Substitutions in a nanobody against a predicted transcriptional regulator from Bacillales

The surface our nanobody covers combines strands bearing aromatic and charged side chains, a charged stretch of helix, and loops that offer exposed leucines. It belongs to a predicted transcriptional regulator from Bacillales, annotated with HTH and PUA-like domains, and the sequence we use may be just one domain. Every structure and every change in binding described here comes from computation rather than measurement.

The target: MQNEIFISIKPVYCKKIKERKKLNEFRNYKPKNQIKRFWIYESSPTSALKYIADVSLPIEYPNKVEELADGDDRFNNGENGKYAFYIERLFQLEIPIELKELKSDFSFTPPQGFAYTSTYPNLVDFVENKIRLNRVF

The starting nanobody: QVQLVESGGGLVQPGGSLRLSCAASGFTFSIAAMNWYRQVPGQGLEWVTSIFTDGSTFYADSVKGRFTVSRDNPKSTVSLQMNSLKPEDTGVYYCMAVEQRLGARFHWGQGTQVTVSS

Predicted complex (target, then binder):
């Protein structure tokens, strides 16, 4: 099923998501398939697959989001992506998978945009069957 | 028409308690995540707590252990028990609903004032 993607997010924004200080993820694109889930690689210096988020259908600019948290006002001004994905739930991998293992064990390359989870079926299988997910919200 | 109506605010001394209530109508309450936000004077809107459709609850660090959120789906109500209140808890408290299956549709109440002052 191609409705889940890997994305890269900087550590400062991952922290804000976890603390509910960032409610939407903003992107310049919408994948062809409806996306239900983001698999979040936290970029340098953390450099690890760390979260999975359930997301809403995106709001497309010039439709507005509620201005509640980081980035919302800039999105509404046309200055922060074209699509806003509300983060409904967040799970944290109990054991993050660091980039070294992602590359060596799963041939994973951190996406510059996105990659469907079907691109890395062994990584998906490993996380789903071997890693406990802790619900953050 | 969707309505969220908060009640239970008031003036209370530090260390006191208040119980806020939010009565919902005009949407399917059981499929909405329910939230409390507060507007503190001179600051932006601050998330306080959420209660999800499965009953799970999450709290801002500033209120953990002092506030308890609950929901009553048959009565379409959300409650916020606030104990050990501090002056920094002063603000207008808003109930907010997010309909999880329809994208990020937000419904807001008009708010209720909580004042913690000696």
């Amino acid at each position: 099923m191609q409705n889940e993607i890997f994305i890269s997010i900087k550590p400062v924004y991952c922290k804000k998501i976890k603390e509910r200080k960032k409610l939407n993820e903003f992107r310049n694109y919408k994948p062809k398939n409806q996306i239900k889930r983001f698999w979040i690689y936290e970029s340098s210096p953390t450099s690890a697959l760390k979260y999975i988020a359930d997301v809403s259908l995106p709001i497309e600019y010039p439709n507005k989001v509620e201005e509640l948290a980081d980035g919302d006002d800039r999105f509404n001004n046309g200055e922060n992506g074209k699509y806003a994905f509300y983060i409904e739930r967040l799970f944290q991998l109990e054991i993050p998978i660091e980039l070294k293992e992602l590359k060596s064990d799963f041939s994973f390359t951190p996406p510059q945009g996105f990659a469907y989870t079907s691109t890395y079926p062994n990584l998906v299988d490993f996380v789903e069957n071997k890693i406990r997910l802790n619900r953050v919200f | 028409q969707v309505q969220l109506v908060e009640s239970g605010g008031g003036l209370v001394q530090p260390g006191g308690s208040l119980r806020l209530s939010c009565a919902a109508s005009g949407f399917t309450f059981s499929i909405a995540a329910m939230n409390w936000y507060r507007q503190v004077p001179g600051q932006g809107l601050e998330w306080v707590t959420s209660i999800f459709t499965d009953g799970s609850t999450f709290y801002a660090d500033s209120v953990k252990g002092r506030f308890t959120v609950s929901r009553d789906n048959p009565k379409s109500t959300v409650s916020l028990q606030m104990n050990s209140l501090k002056p920094e808890d002063t603000g207008v408290y808003y109930c907010m609903a997010v309909e999880q299956r329809l994208g990020a549709r937000f419904h807001w109440g008009q708010g209720t004032q909580v004042t913690v002052s000696s």

Numbering runs sequentially along each chain, without an antibody scheme. At the outset, the binder's CDR2 lies against target residues R135, V136 and F137, while CDR3 covers the target's E66, L68 and Y86. From the framework, W47 rests on target R20, and W108 meets target E66 and L68. Each substitution is made in the nanobody and compared with the parent, meaning the best design so far.

We begin in CDR3 with F106->N, which is expected to reduce affinity sharply. The phenylalanine lies against target E66, L68 and Y86, whereas with asparagine the nanobody cannot be placed reliably on the target. A small polar amide presumably cannot replace a ring nestled beside leucine and tyrosine, and we keep F106.

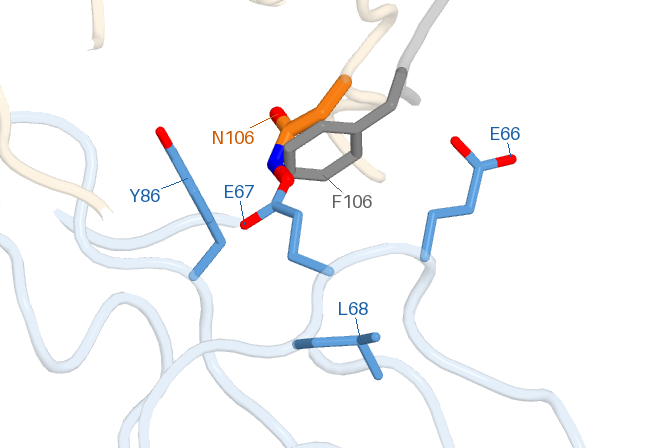
F106->N beside target E66, E67, L68 and Y86, with the old side chain in gray, the new one in orange and target residues in blue. In every panel, a dashed line is a polar contact in that particular model; the discussion ignores those that don't recur across predictions.

G103->A, also in CDR3, ranks higher than the parent. Glycine only grazes the target's S56 and L57, but alanine settles against L57. The added methyl group probably buries a little hydrophobic surface, and it may also restrain the loop. This variant becomes the parent.

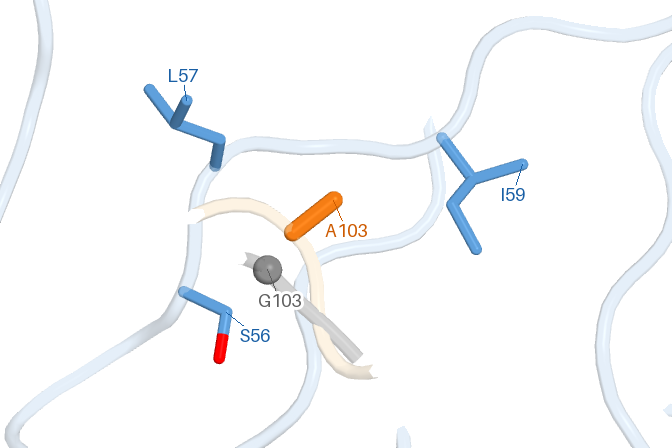
G103->A with target S56, L57 and I59.

In CDR2, F58->Y gives a poorer predicted binder. Both rings contact target R135, V136 and F137. The tyrosine adds a hydrogen bond to R135, and binder S50 gains one to target R20. These contacts do not explain the decline, and the parent stays as it is.

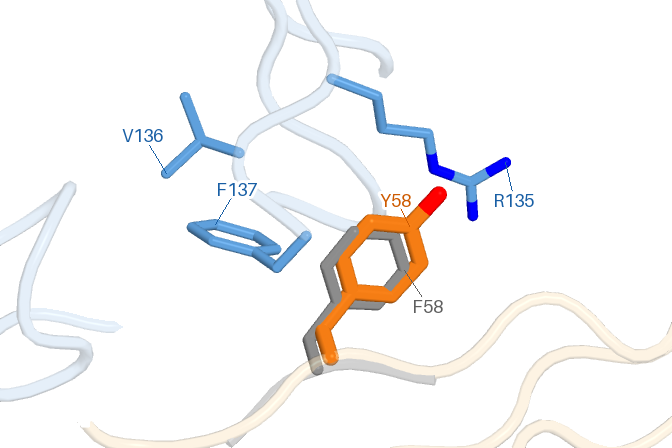
F58->Y with target R135, V136 and F137.

Back in CDR3, L102->E ranks lower. Like leucine, glutamate leans on target L57 and shares a backbone hydrogen bond with it, but the neighboring binder A103 loses its contact with that leucine. A negative charge may be unwelcome beside this hydrophobic spot, so L102 stays.

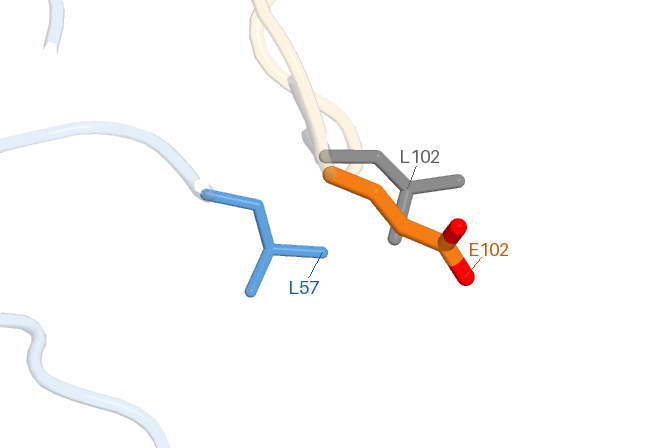
L102->E with target L57.

Now take S56->F in the binder's CDR2, which is expected to enhance affinity greatly. Serine hardly reaches target R135, while phenylalanine spreads across R135, V136 and F137. The likely benefit is a broad ring covering nonpolar surface, including the long stem of the arginine.

The surroundings adjust too. Binder F58 leaves target R135 and V136 and reaches R20, and binder F52 loses target R89. In the framework, Y37 now rests on target L68 and W108 on target E66. We carry F56 forward alongside A103.

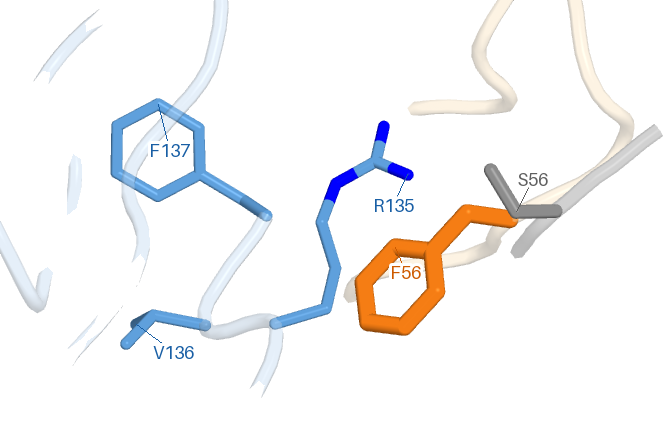
Binder S56->F with target R135, V136 and F137.

Nearby, D54->S is a much poorer predicted binder than this new parent. Aspartate forms a salt bridge with target R135, while serine merely touches the arginine, and binder W108 stops resting against target E66. Losing the charge pair is the most plausible cause.

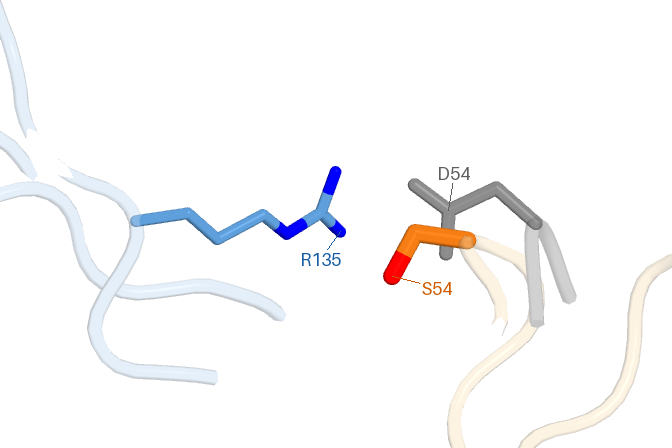
D54->S with target R135.

At the same position, D54->Y ranks far lower than the parent. Tyrosine lies against target R135, but again the salt bridge is gone. Since a small and a large neutral residue both fare badly, we can infer that the negative charge is what counts. D54 remains.

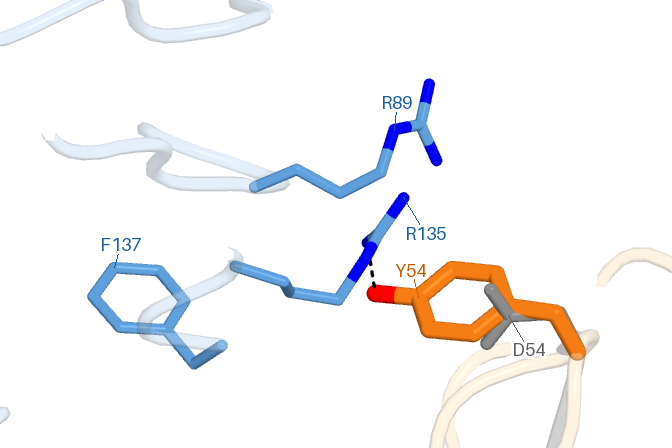
D54->Y with target R89, R135 and F137.

We return to F58->Y, now in the parent carrying F56, and here it is expected to enhance affinity. F58 contacts target R20 and F137. Tyrosine keeps both, adds target K18 and V136, and forms a hydrogen bond with the K18 backbone.

Why does the same substitution change direction? The two parents differ only at binder position 56. With F56 occupying the target's terminal strand, the ring at 58 apparently sits where a hydroxyl can reach the helix backbone. Y58 joins the parent.

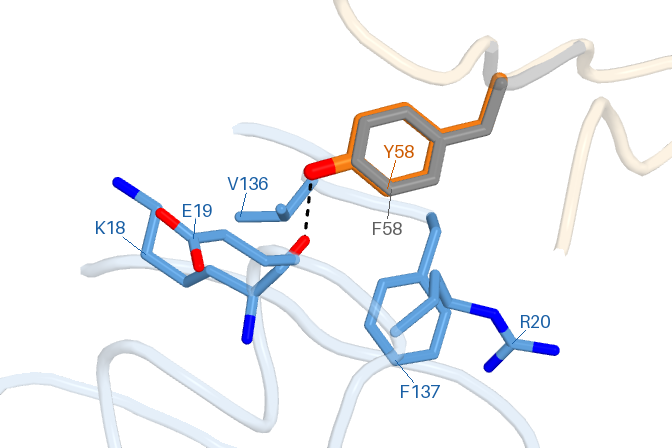
F58->Y with target K18, E19, R20, V136 and F137.

With F56->Q, predicted affinity falls steeply. The ring's contacts with target R135, V136 and F137 vanish, and glutamine finds no lasting partner. Binder Y58 also loses its hydrogen bond to target K18 and its contact with R20, which supports the idea that F56 helps position it. We keep F56.

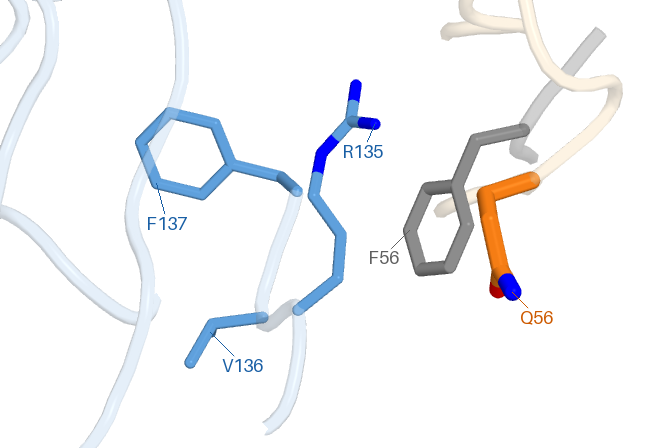
F56->Q with target R135, V136 and F137.

The variant Y58->N ranks lower. Asparagine retains target F137 but gives up K18, R20 and V136, including the backbone hydrogen bond, and binder W108 no longer presses on target E66. The amide is probably too short to span the gap between strand and helix, and tyrosine stays.

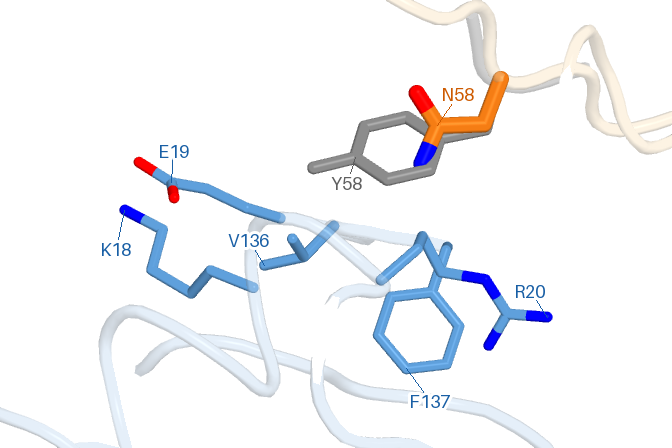
Y58->N with target K18, E19, R20, V136 and F137.

In CDR3, L102->G leaves predicted affinity about the same. The side-chain contact with target L57 disappears, while the hydrogen bond between the backbones persists. The leucine side chain therefore seems to contribute little, though with no gain the parent is unchanged.

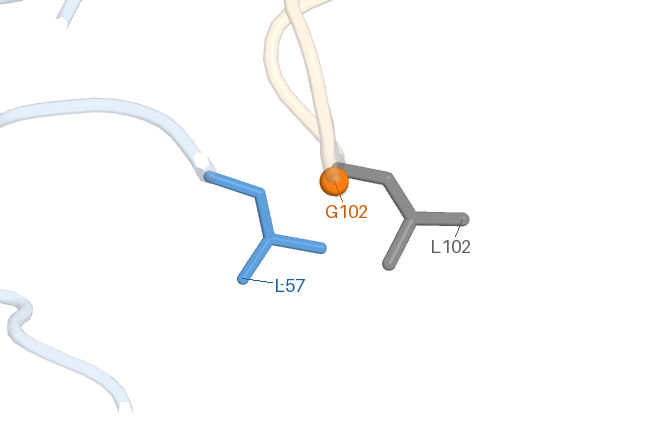
L102->G with target L57.

Next door, A103->V ranks level with the parent. Valine touches target L57, as alanine does, and extends to I59. The extra contact brings no evident benefit, suggesting that a methyl group already does the useful work. We retain alanine.

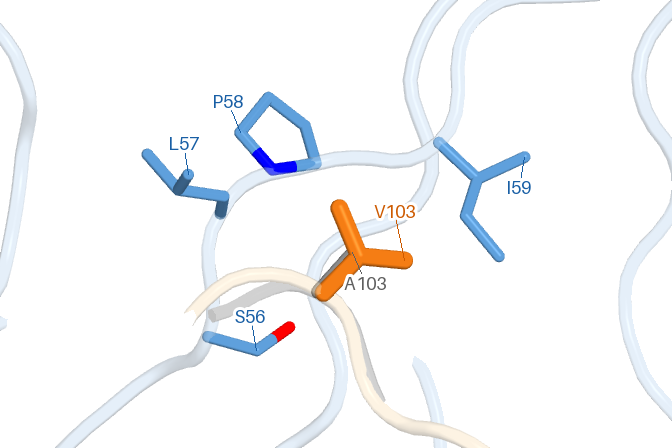
A103->V with target S56, L57, P58 and I59.

Turning to CDR2, F52->E makes a far poorer predicted binder. Phenylalanine rests on target F137, whereas glutamate only skims E88, R89, R135 and F137. Binder Y58 also loses its hydrogen bond to target K18 and its contact with V136. No salt bridge forms despite the nearby arginines, so nothing appears to compensate for the missing ring. F52 stays.

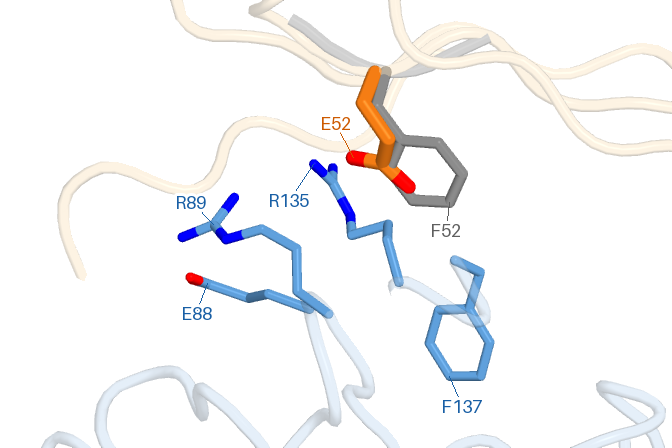
F52->E with target E88, R89, R135 and F137.

For T53->V, we expect essentially no change in affinity. Threonine just brushes target R89, and valine has no consistent contact with the target. This position seems peripheral to the interface, and the substitution is not carried forward.

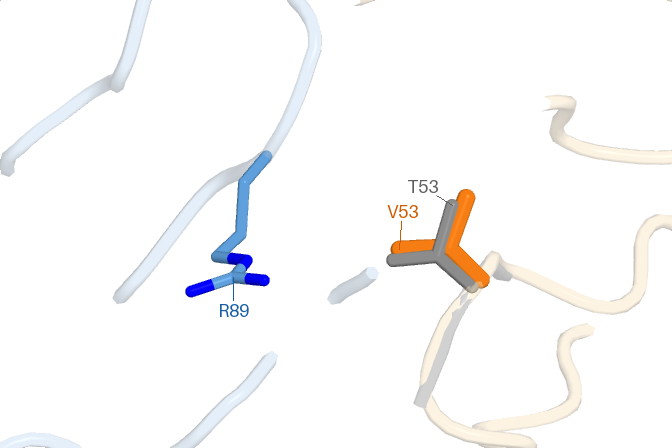
T53->V with target R89.

L102->T is about as good a predicted binder as the parent. Threonine preserves both the backbone hydrogen bond and the close contact with target L57. A small polar residue is apparently acceptable here, but it does not displace leucine.

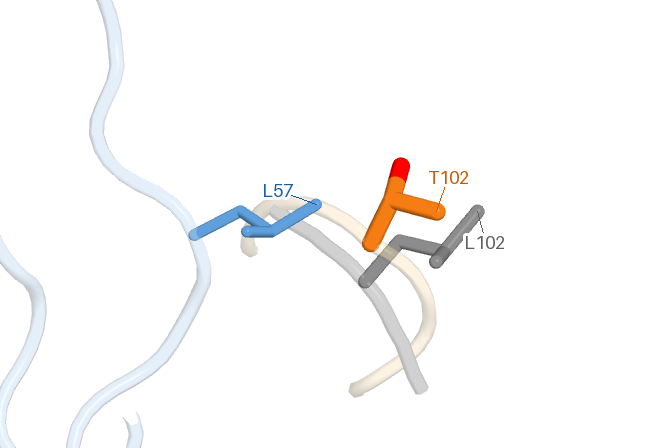
L102->T with target L57.

The substitution L102->R also ranks alongside the parent, which we keep. Arginine still lies against target L57, although the backbone hydrogen bond is absent. That bond may be dispensable, or its loss may be offset. Because a positive residue is tolerated, the earlier glutamate penalty may be specific to negative charge, though it arose in a different parent.

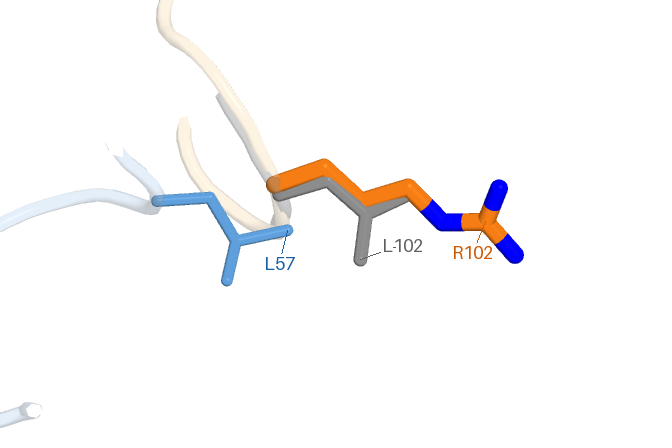
L102->R with target L57.

Back in CDR2, F56->L is expected to reduce affinity substantially. Leucine still meets target R135 and F137 but misses V136. Farther away, binder A103 slips off target L57, and binder W108 no longer lies against target E66. Hydrophobicity alone seems insufficient here: serine, glutamine and leucine all fall far short of phenylalanine, which points to the breadth of its flat ring. F56 stays in the parent.

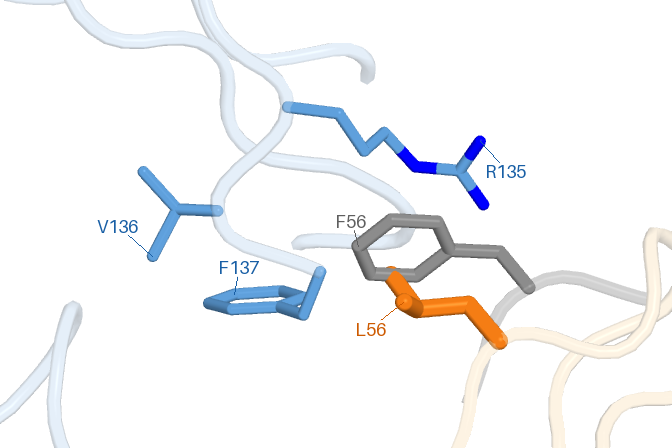
F56->L with target R135, V136 and F137.

With F52->W, expected affinity holds roughly steady. Tryptophan maintains the contact with target F137, reaches R20 and forms a hydrogen bond with the E88 backbone, while binder A103 loses touch with target L57. The gains and the loss may cancel, or either aromatic ring may simply suffice. The parent keeps phenylalanine.

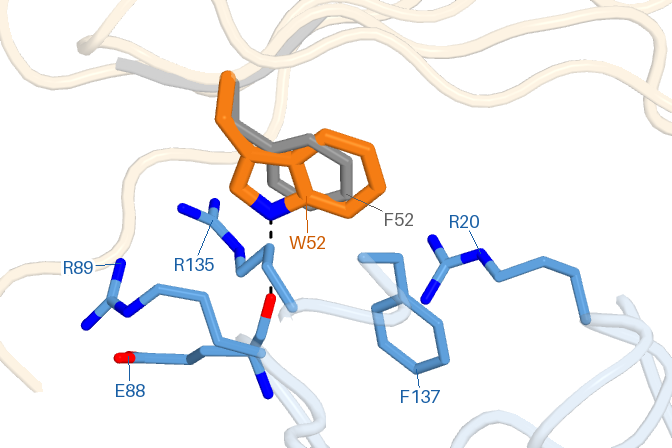
F52->W with target R20, E88, R89, R135 and F137.

The best design overall carries S56->F/F58->Y/G103->A. It ranks far higher than the starting nanobody, and its interface is predicted with confidence.

The final nanobody: QVQLVESGGGLVQPGGSLRLSCAASGFTFSIAAMNWYRQVPGQGLEWVTSIFTDGFTYYADSVKGRFTVSRDNPKSTVSLQMNSLKPEDTGVYYCMAVEQRLAARFHWGQGTQVTVSS

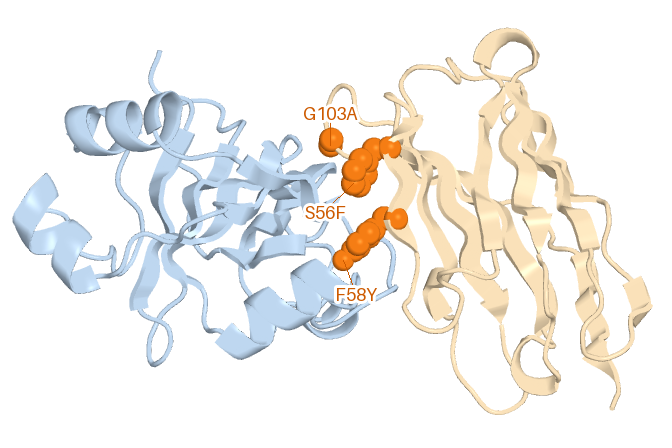
The whole final complex, with the target in pale blue, the binder in pale orange and the side chains from S56->F/F58->Y/G103->A as orange spheres.

So what does this target want from a binder? Along the target strand bearing R135, V136 and F137, the predictions favor aromatic rings with one well-placed negative charge. In the binder, that means phenylalanine at 56, phenylalanine or tryptophan at 52, and aspartate at 54 to pair with target R135. Once F56 is present, they also favor tyrosine at 58, reaching across to the backbone of target K18.

In CDR3, the predictions favor keeping F106 against target E66, L68 and Y86, and a small hydrophobic residue, alanine or valine, at 103 beside target L57. Binder positions 53 and 102 appear more forgiving. What the predictions disfavor is glutamate at 102, a neutral residue at 54, and any of the nonaromatic replacements tried for the rings at 52, 56, 58 and 106.